Designing a minibinder against Mythimna OBP2

The binder covers a largely helical surface of OBP2, an odorant-binding protein from Mythimna, where hydrophobic side chains lie among polar and charged ones. Every structure here is a computed model, and every binding outcome is a prediction drawn from such models rather than a measurement.

Target sequence: MSDFTCIILCALVMSISRVDAGVPLGLGDINAILLDCANKNKVTNDQLRAVVKSQDTTNVNPCFFACLFKKSRFLNGKGDLDVNAGLAYVKQVMPNRPEIAMVENVVKKCESVKNVPVKDGAAGCERAALVVACLVEQKKTLKPK

Starting binder, 74 residues: SEEEEEVRERQRRLMERLLRAIDRRLDAAEANAGDGEAAVLAQRYASLHFLLFFFPPESFSVEELEAMIRAFEQ

The two are predicted to dock like this:
């Protein structure tokens, strides 16, 4: 068994999901983070499905999004948006993915959210909600073609 | 180029098909959620479905999208 094959098998075991069969290797790790944040912030399956159907994130606990952004370093410990830190982290964990350029373009268009006043400080939940709303709006604007 | 646009359009259609396939699997898993294994699957399907919503279809090759579709449409 080659070292490369052993590394892949170990990563798959650590991903821990039958539903991850057929998905790209790094996607399972991201999904595990999403599940952890959903459980910690009491986000239900129905709420996640509702976001996909409505493209409206406002009925989901905004601290769920803060959890995601903190784990991906797009929010720092003070609750501040740090797009460059988040992009560096994504490039580190998913190197050589062509989609990183698309991600960079979208998140940079939403960077101005860092200047919008929020009241919850280091919790970062209000800022996270603003970032997500901007990301969803960018997805709609870019998607026509 | 025209070829690149055709690939992007195919990626968009494959993503839509994939999301529908996962959504159907989620419905099936939730119908059996009294089984602990089905409940775990429902959570993973719901989170994956949500996650893929935020990824532009262009993030995945046609081959990757087709492989995921095969996994969820069986």

Initially, binder Phe50 and Leu51, in helix 2, rest against a hydrophobic patch that includes target Leu27, Leu34 and Phe64. Acidic residues of helix 1 pair with target Arg49, the loop after helix 2 reaches target Arg97 and Met102, and helix 3 lies over target Pro24. Each candidate makes substitutions in the template, meaning the best binder so far, and is compared with it.

1. Problem: What does Phe72Leu do? Solution: The modelled interaction gets weaker. Phe72, in helix 3, only grazes target Val19, and leucine finds no lasting contact. The binder shifts, and its Arg44 and Tyr45 lose their hold on Val19, so the ring may matter indirectly by positioning the helices. The starting design remains the template.

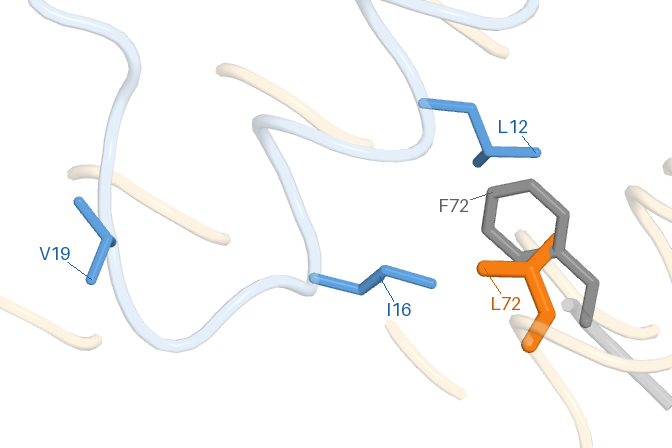
Phe72Leu near target Leu12, Ile16 and Val19, with the old side chain gray, the new one orange and target residues blue. In every panel, a dashed line is a polar contact in that particular model; the text counts only contacts that most of the models share.

2. Problem: How does Leu41Ile + Phe53Lys + Glu58Arg + Ala71Met fare? Solution: It is expected to be a much weaker binder and is dropped. In the template, Phe53 of helix 2 meets target Val52, Gln55 and Lys139, loop residue Glu58 meets target Met102, and Leu41 and Ala71 hardly reach the target. The candidate cannot be placed reliably. Repulsion between the new lysine and target Lys139 is conceivable, but no substitution can be singled out.

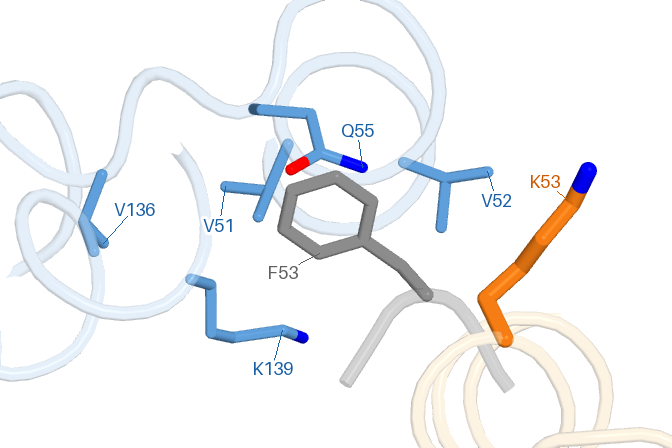
Phe53Lys with target Val52, Gln55 and Lys139.

3. Problem: What follows from Leu48Arg + Ser59Arg? Solution: The pair is predicted to be harmful and is not kept. Arg59, in the binder loop, gains a salt bridge to target Glu99 but loses the backbone hydrogen bond to target Arg97. In helix 2, Arg48 trades target Leu27 for Ile16 and loses its backbone hydrogen bond to target Asn31. The binder moves, and these losses may outweigh the new charge pair.

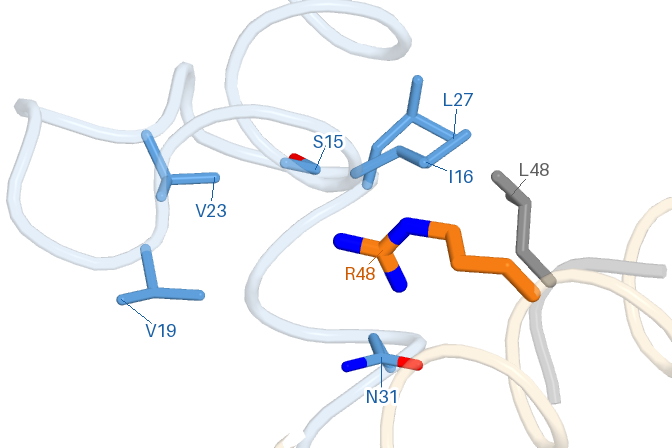
Leu48Arg with target Ile16, Leu27 and Asn31.

4. Problem: What is the effect of Ser59Leu? Solution: The modelled interaction gets much stronger. Leucine preserves serine's backbone hydrogen bond to target Arg97 and its contact with target Glu99, while adding packing against Arg97 and the neighbouring Ile100. Binder Leu52 also reaches target Leu27. Charged side chains have nonpolar stems, and leucine probably suits the surface these form with the isoleucine. This candidate becomes the template.

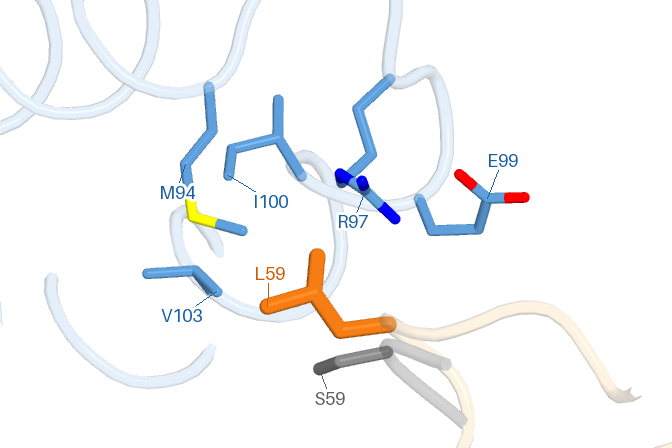
Ser59Leu with target Arg97, Glu99 and Ile100.

5. Problem: How does Arg44Ser compare? Solution: It is predicted to be harmless, with no gain. Arg44, in helix 2, lies against target Val19 and Leu35 and forms a salt bridge with target Asp20. Serine retains only the Val19 contact, while binder Phe72 picks up target Val23. The salt bridge appears dispensable, though the template keeps arginine.

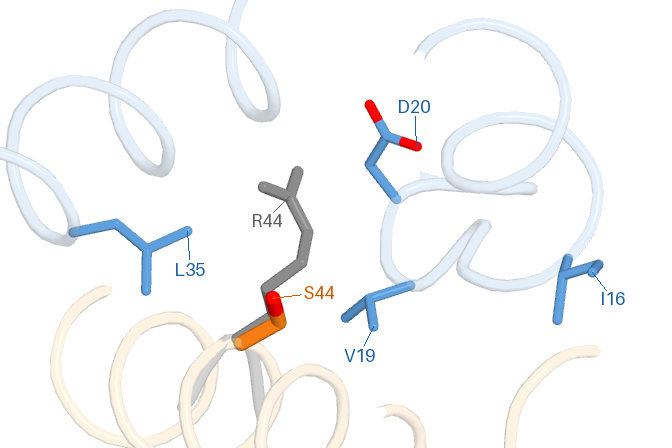
Arg44Ser with target Val19, Asp20 and Leu35.

6. Problem: What happens with Glu58Gln? Solution: Predicted binding stays about the same, and Glu58 remains. Both side chains rest on target Met102 from the binder loop. They are similar in size, and the contact seems not to need a negative charge.

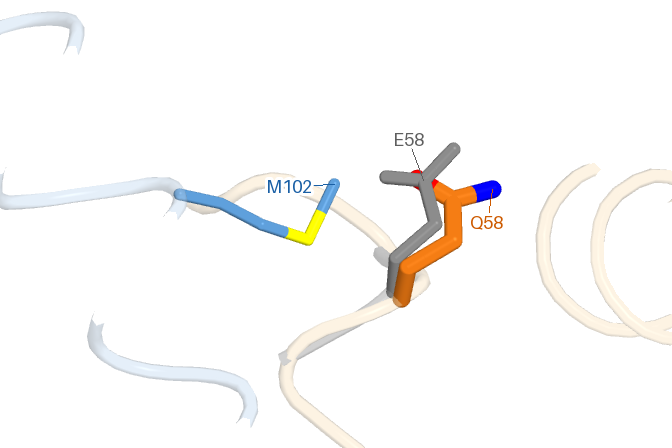
Glu58Gln beside target Met102.

7. Problem: What does Arg44Tyr + Pro56Ile do? Solution: The modelled interaction is about as strong as before. Tyr44 replaces the salt bridge to target Asp20 with a hydrogen bond and exchanges target Leu35 for Ile16. In the loop, Ile56 settles against target Met102, Val103 and Leu142, which proline only brushed. However, binder Leu59 loses its backbone hydrogen bond to target Arg97. Gains and losses may cancel, and the template stands.

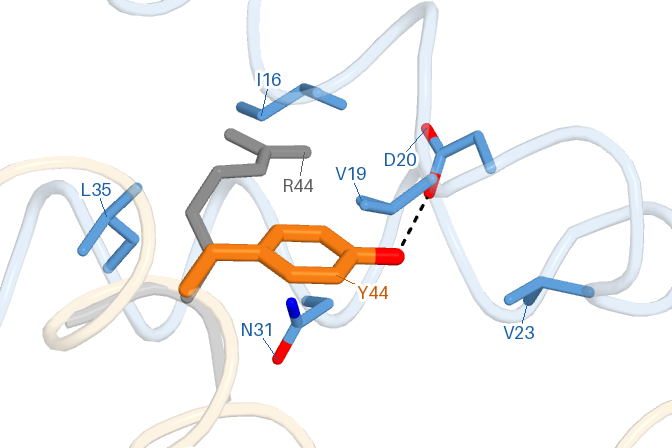
Arg44Tyr with target Ile16, Val19 and Asp20.

8. Problem: How does Ser47Leu fare? Solution: It is expected to hurt greatly and is set aside. Ser47, in helix 2, hydrogen-bonds to target Asn31. Leucine cannot do so, although it keeps contact with target Leu34 and Leu35 and adds target Leu48. The binder shifts, and its own Leu48 loses both packing on target Leu27 and a backbone hydrogen bond to Asn31. This template seems unable to fit the larger side chain without moving.

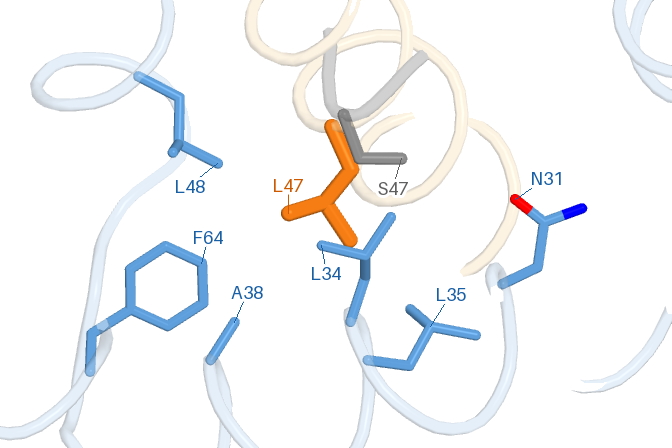
Ser47Leu with target Asn31, Leu34, Leu35 and Leu48.

9. Problem: What follows from Arg12Trp + Phe53Ser? Solution: The candidate is expected to be a stronger binder and becomes the template. Arg12, in helix 1, had no stable partner, whereas tryptophan spreads across target Lys139, Leu142, Lys143 and Pro144. Binder Arg8 and Glu9 engage the same stretch. Ser53 gives up packing on target Gln55 and Lys139 but retains target Val52 and the backbone hydrogen bond to Lys139. The broad indole ring plausibly supplies the gain, perhaps using room left by serine, but the two effects are not separated.

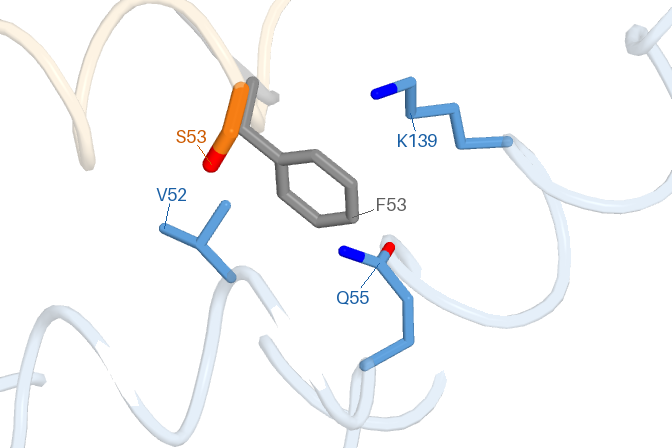
Phe53Ser with target Val52, Gln55 and Lys139.

10. Problem: What is the effect of Leu26Phe + Ser47Asp? Solution: The modelled interaction gets much weaker, so neither is kept. Phe26, in helix 1, maintains contact with target Arg49 and adds target Asn45. Asp47 loses the hydrogen bond to target Asn31 and the contact with target Leu35, touching only target Leu34. A carboxylate against a hydrophobic surface is a likely cost, though Phe26 may contribute.

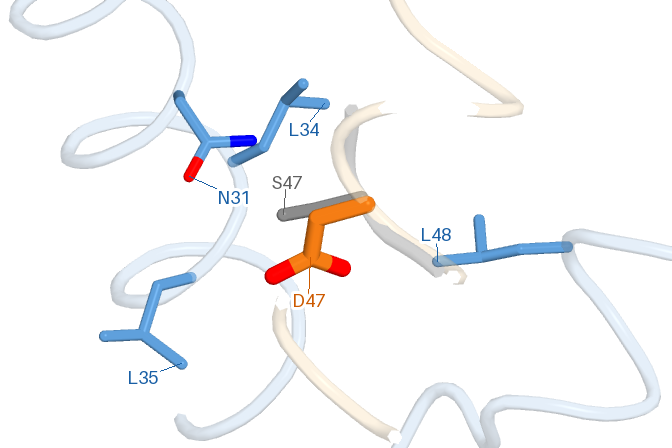
Ser47Asp with target Asn31, Leu34 and Leu35.

11. Problem: What happens with Val40Ala? Solution: It is predicted to be neutral, leaving the template unchanged. Val40, in helix 2, touches target Ile16, and the shorter alanine makes no consistent contact. Binder Leu59 meanwhile reaches target Val103. The Ile16 contact appears to count for little.

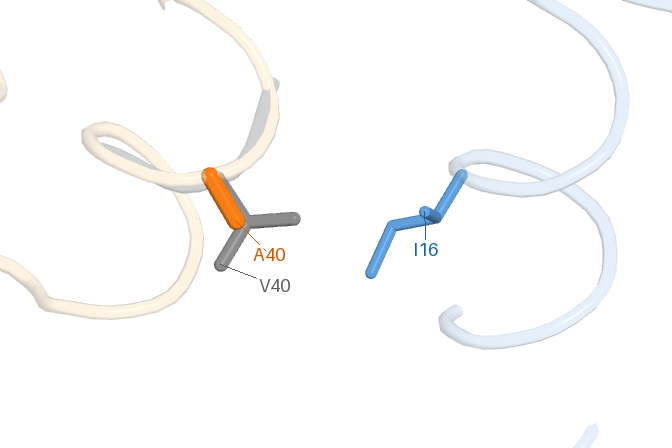
Val40Ala beside target Ile16.

12. Problem: How does Phe55Arg compare? Solution: A much weaker binder is expected, and the substitution is dropped. Phe55, in the loop, lies against target Leu27, while arginine only skims target Leu27, Ile30 and Lys139. The binder shifts, breaking the hydrogen bond from its Glu30 to target Asn45. A positive charge probably sits poorly beside two hydrophobic residues and a lysine.

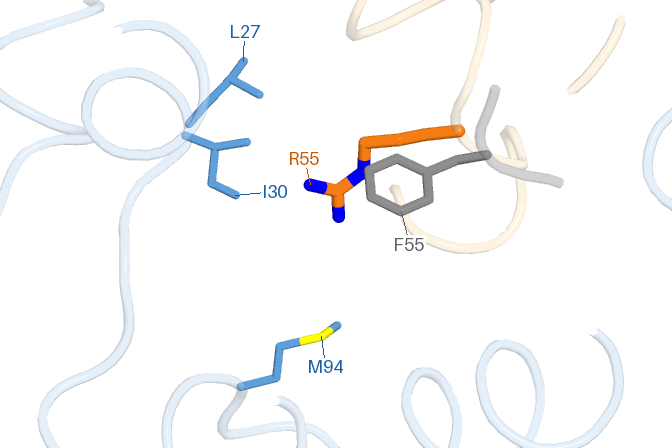
Phe55Arg with target Leu27, Ile30 and Met94.

13. Problem: What does Glu9Arg + Leu41Gln do? Solution: It is expected neither to help nor to hurt. Arg9, in helix 1, keeps the contact with target Pro144 and adds a hydrogen bond to the backbone of target Lys145. Gln41, in helix 2, rests on target Val19, which leucine scarcely reached. These additions lie toward the ends of the target chain, where flexibility may limit their value. The template stays.

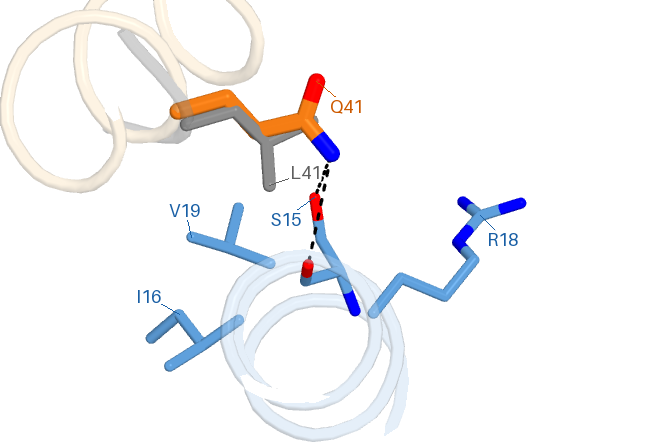
Leu41Gln with target Ser15, Ile16, Arg18 and Val19.

14. Problem: How does Glu5Leu + Leu26Ala + Gln43Phe + Glu64Phe fare? Solution: The set is predicted to be very harmful and is discarded. In helix 1, Leu5 closes on target Pro144 and Ala26 still meets target Arg49. In helix 2, Phe43 adds packing on target Leu34 and Leu48 but forfeits a hydrogen bond to target Asn39. In helix 3, Phe64 loses the salt bridge to target Arg97. The binder also moves. Lost polar pairings and added bulk could both be responsible.

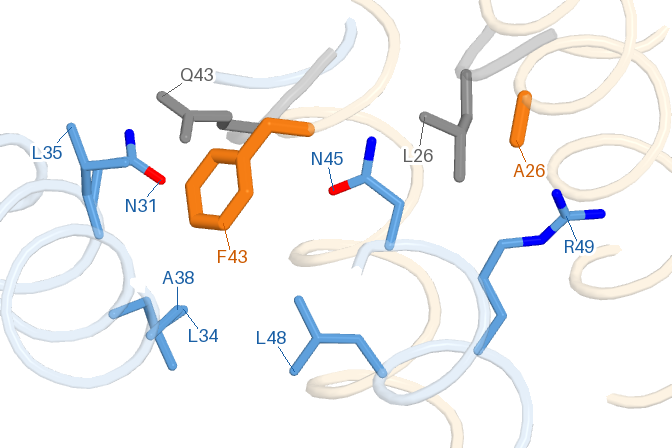
Gln43Phe and Leu26Ala with target Leu34, Leu35, Leu48 and Arg49.

15. Problem: What follows from Leu26Val + His49Ala + Phe54Met + Phe55Leu? Solution: Together they are expected to help, and all four enter the template. Val26 keeps the contact with target Arg49. In helix 2, Ala49 draws back from target Val52, and Met54 retains target Val136 but not Val51 or Val132. Leu55 only grazes target Leu27. Binder Leu19 and Leu51 now pack against target Val52 and Leu27, respectively. Smaller side chains may let other residues settle closer, but the contacts do not clearly explain the gain.

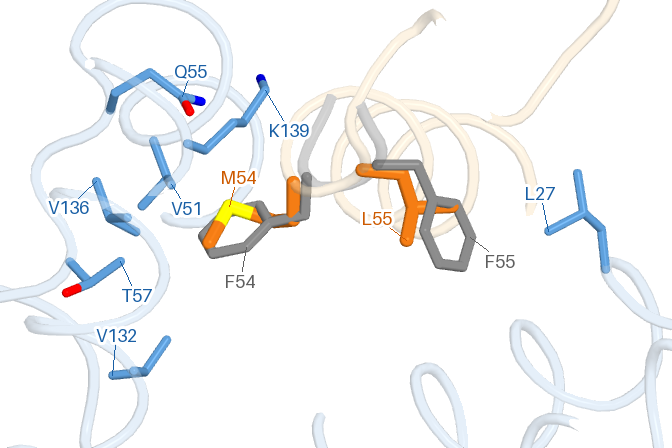
Phe54Met and Phe55Leu with target Leu27, Val51, Val132 and Val136.

16. Problem: What is the effect of Ala46Tyr? Solution: The modelled interaction gets weaker, so alanine stays. From helix 2, tyrosine keeps alanine's contact with target Asn45 and adds packing and a hydrogen bond to target Arg49. However, binder Val26 loses Arg49, and binder Glu30 loses its hydrogen bond to Asn45. The ring may crowd helix 1 away from its partners.

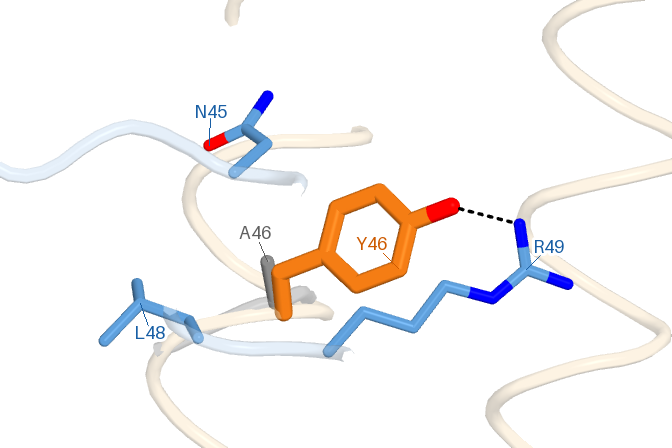
Ala46Tyr with target Asn45, Leu48 and Arg49.

17. Problem: What happens with Val26Trp + Glu30His + Glu58Trp + Leu59Lys? Solution: This is expected to be a far weaker binder and is not adopted. Trp26 still meets target Arg49, but His30 loses the salt bridge to it and the hydrogen bond to target Asn45. With the binder displaced, Trp58 touches target Leu142 instead of Met102. Lys59 abandons leucine's packing and puts a positive charge near target Arg97. Positions 30 and 59 are plausible causes, although neither is isolated.

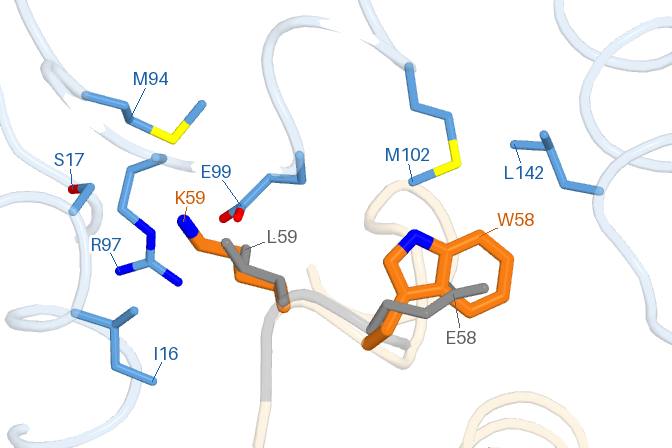
Leu59Lys and Glu58Trp with target Arg97, Glu99, Met102 and Leu142, the old binder laid onto the new pose.

18. Problem: What does Ser47Leu do in the present template? Solution: Here it is predicted to be harmless, though no better, and serine stays. Leucine again loses the hydrogen bond to target Asn31, and binder Arg44 and Leu48 lose their backbone bonds to it. This time the binder holds its position, and Leu47 packs against target Leu34, Leu35, Ala38 and Leu48, which may compensate. Unlike in candidate 8, the surroundings seem to accommodate leucine, perhaps because the template now has smaller side chains along helix 2.

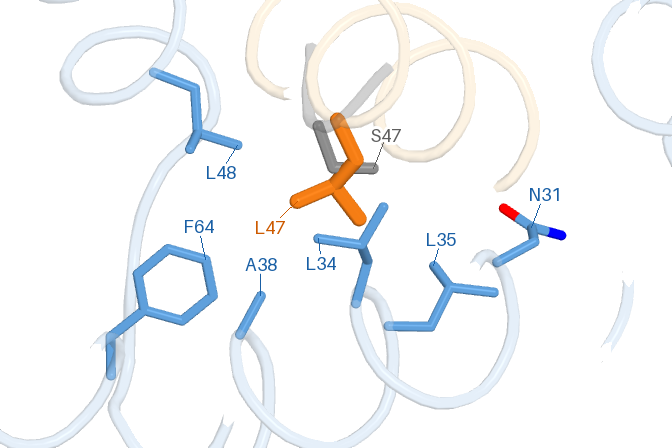
Ser47Leu with target Asn31, Leu34, Leu35, Ala38 and Leu48.

19. Problem: How does Asp23Pro + Ala49Ile + Leu55Ala + Met68Gln compare? Solution: It is expected to hurt severely, and the template is retained. Binder Asp23 had a salt bridge to target Arg49, binder Met68 covered target Val23 and Pro24, and the other two positions made only glancing contact. No dependable placement emerges for the candidate, so its contacts are unknown. Proline may disrupt helix 1, and glutamine may be too polar for the patch beneath helix 3.

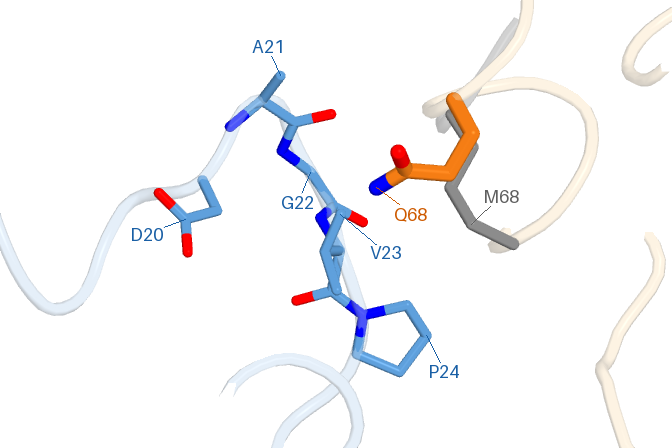
Met68Gln with target Ala21, Val23 and Pro24, the candidate laid onto the template's pose.

The best design overall is candidate 15, which is expected to be a much stronger binder than the start and has a confidently modelled interface. It carries Arg12Trp + Leu26Val + His49Ala + Phe53Ser + Phe54Met + Phe55Leu + Ser59Leu.

Final sequence: SEEEEEVRERQWRLMERLLRAIDRRVDAAEANAGDGEAAVLAQRYASLAFLLSMLPPELFSVEELEAMIRAFEQ

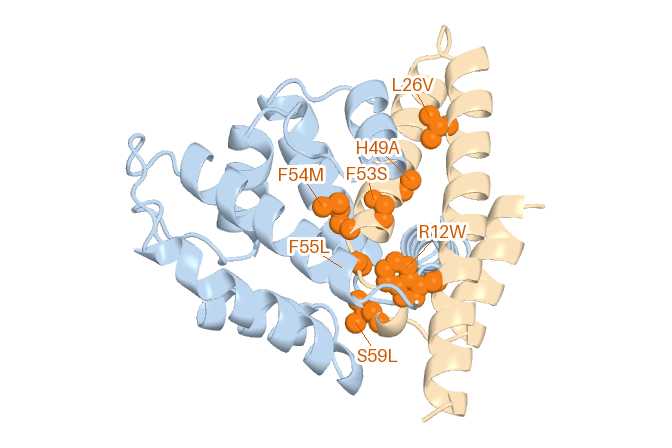
The final complex, with the target pale blue, the binder pale orange and side chains that differ from the start as orange spheres.

For this target, the predictions favor a hydrophobic centre supported by matched polar contacts. Binder Phe50 and Leu51 cover the patch around target Leu34, although neither is varied here. Binder Ser47 and the nearby backbone hydrogen-bond to target Asn31. Acidic binder residues 23, 27 and 30 pair with target Arg49, binder Glu64 pairs with target Arg97, and binder Met68 covers target Val23 and Pro24.

The clearest predicted preference is for leucine at binder position 59, against target Arg97, Glu99 and Ile100. Tryptophan at 12 together with serine at 53 is also favored, as is the group of smaller side chains at 26, 49, 54 and 55. Binder positions 40, 44 and 58 each tolerate the single substitution tried there.

The predictions disfavor arginine at binder position 55, tyrosine at 46 and leucine in place of Phe72. They also disfavor combinations that put charge at 47, 48, 53 or 59, or that remove the acidic partners of target Arg49 and Arg97. Serine is the safer choice at 47, where leucine is predicted to be very harmful in one template and harmless in another.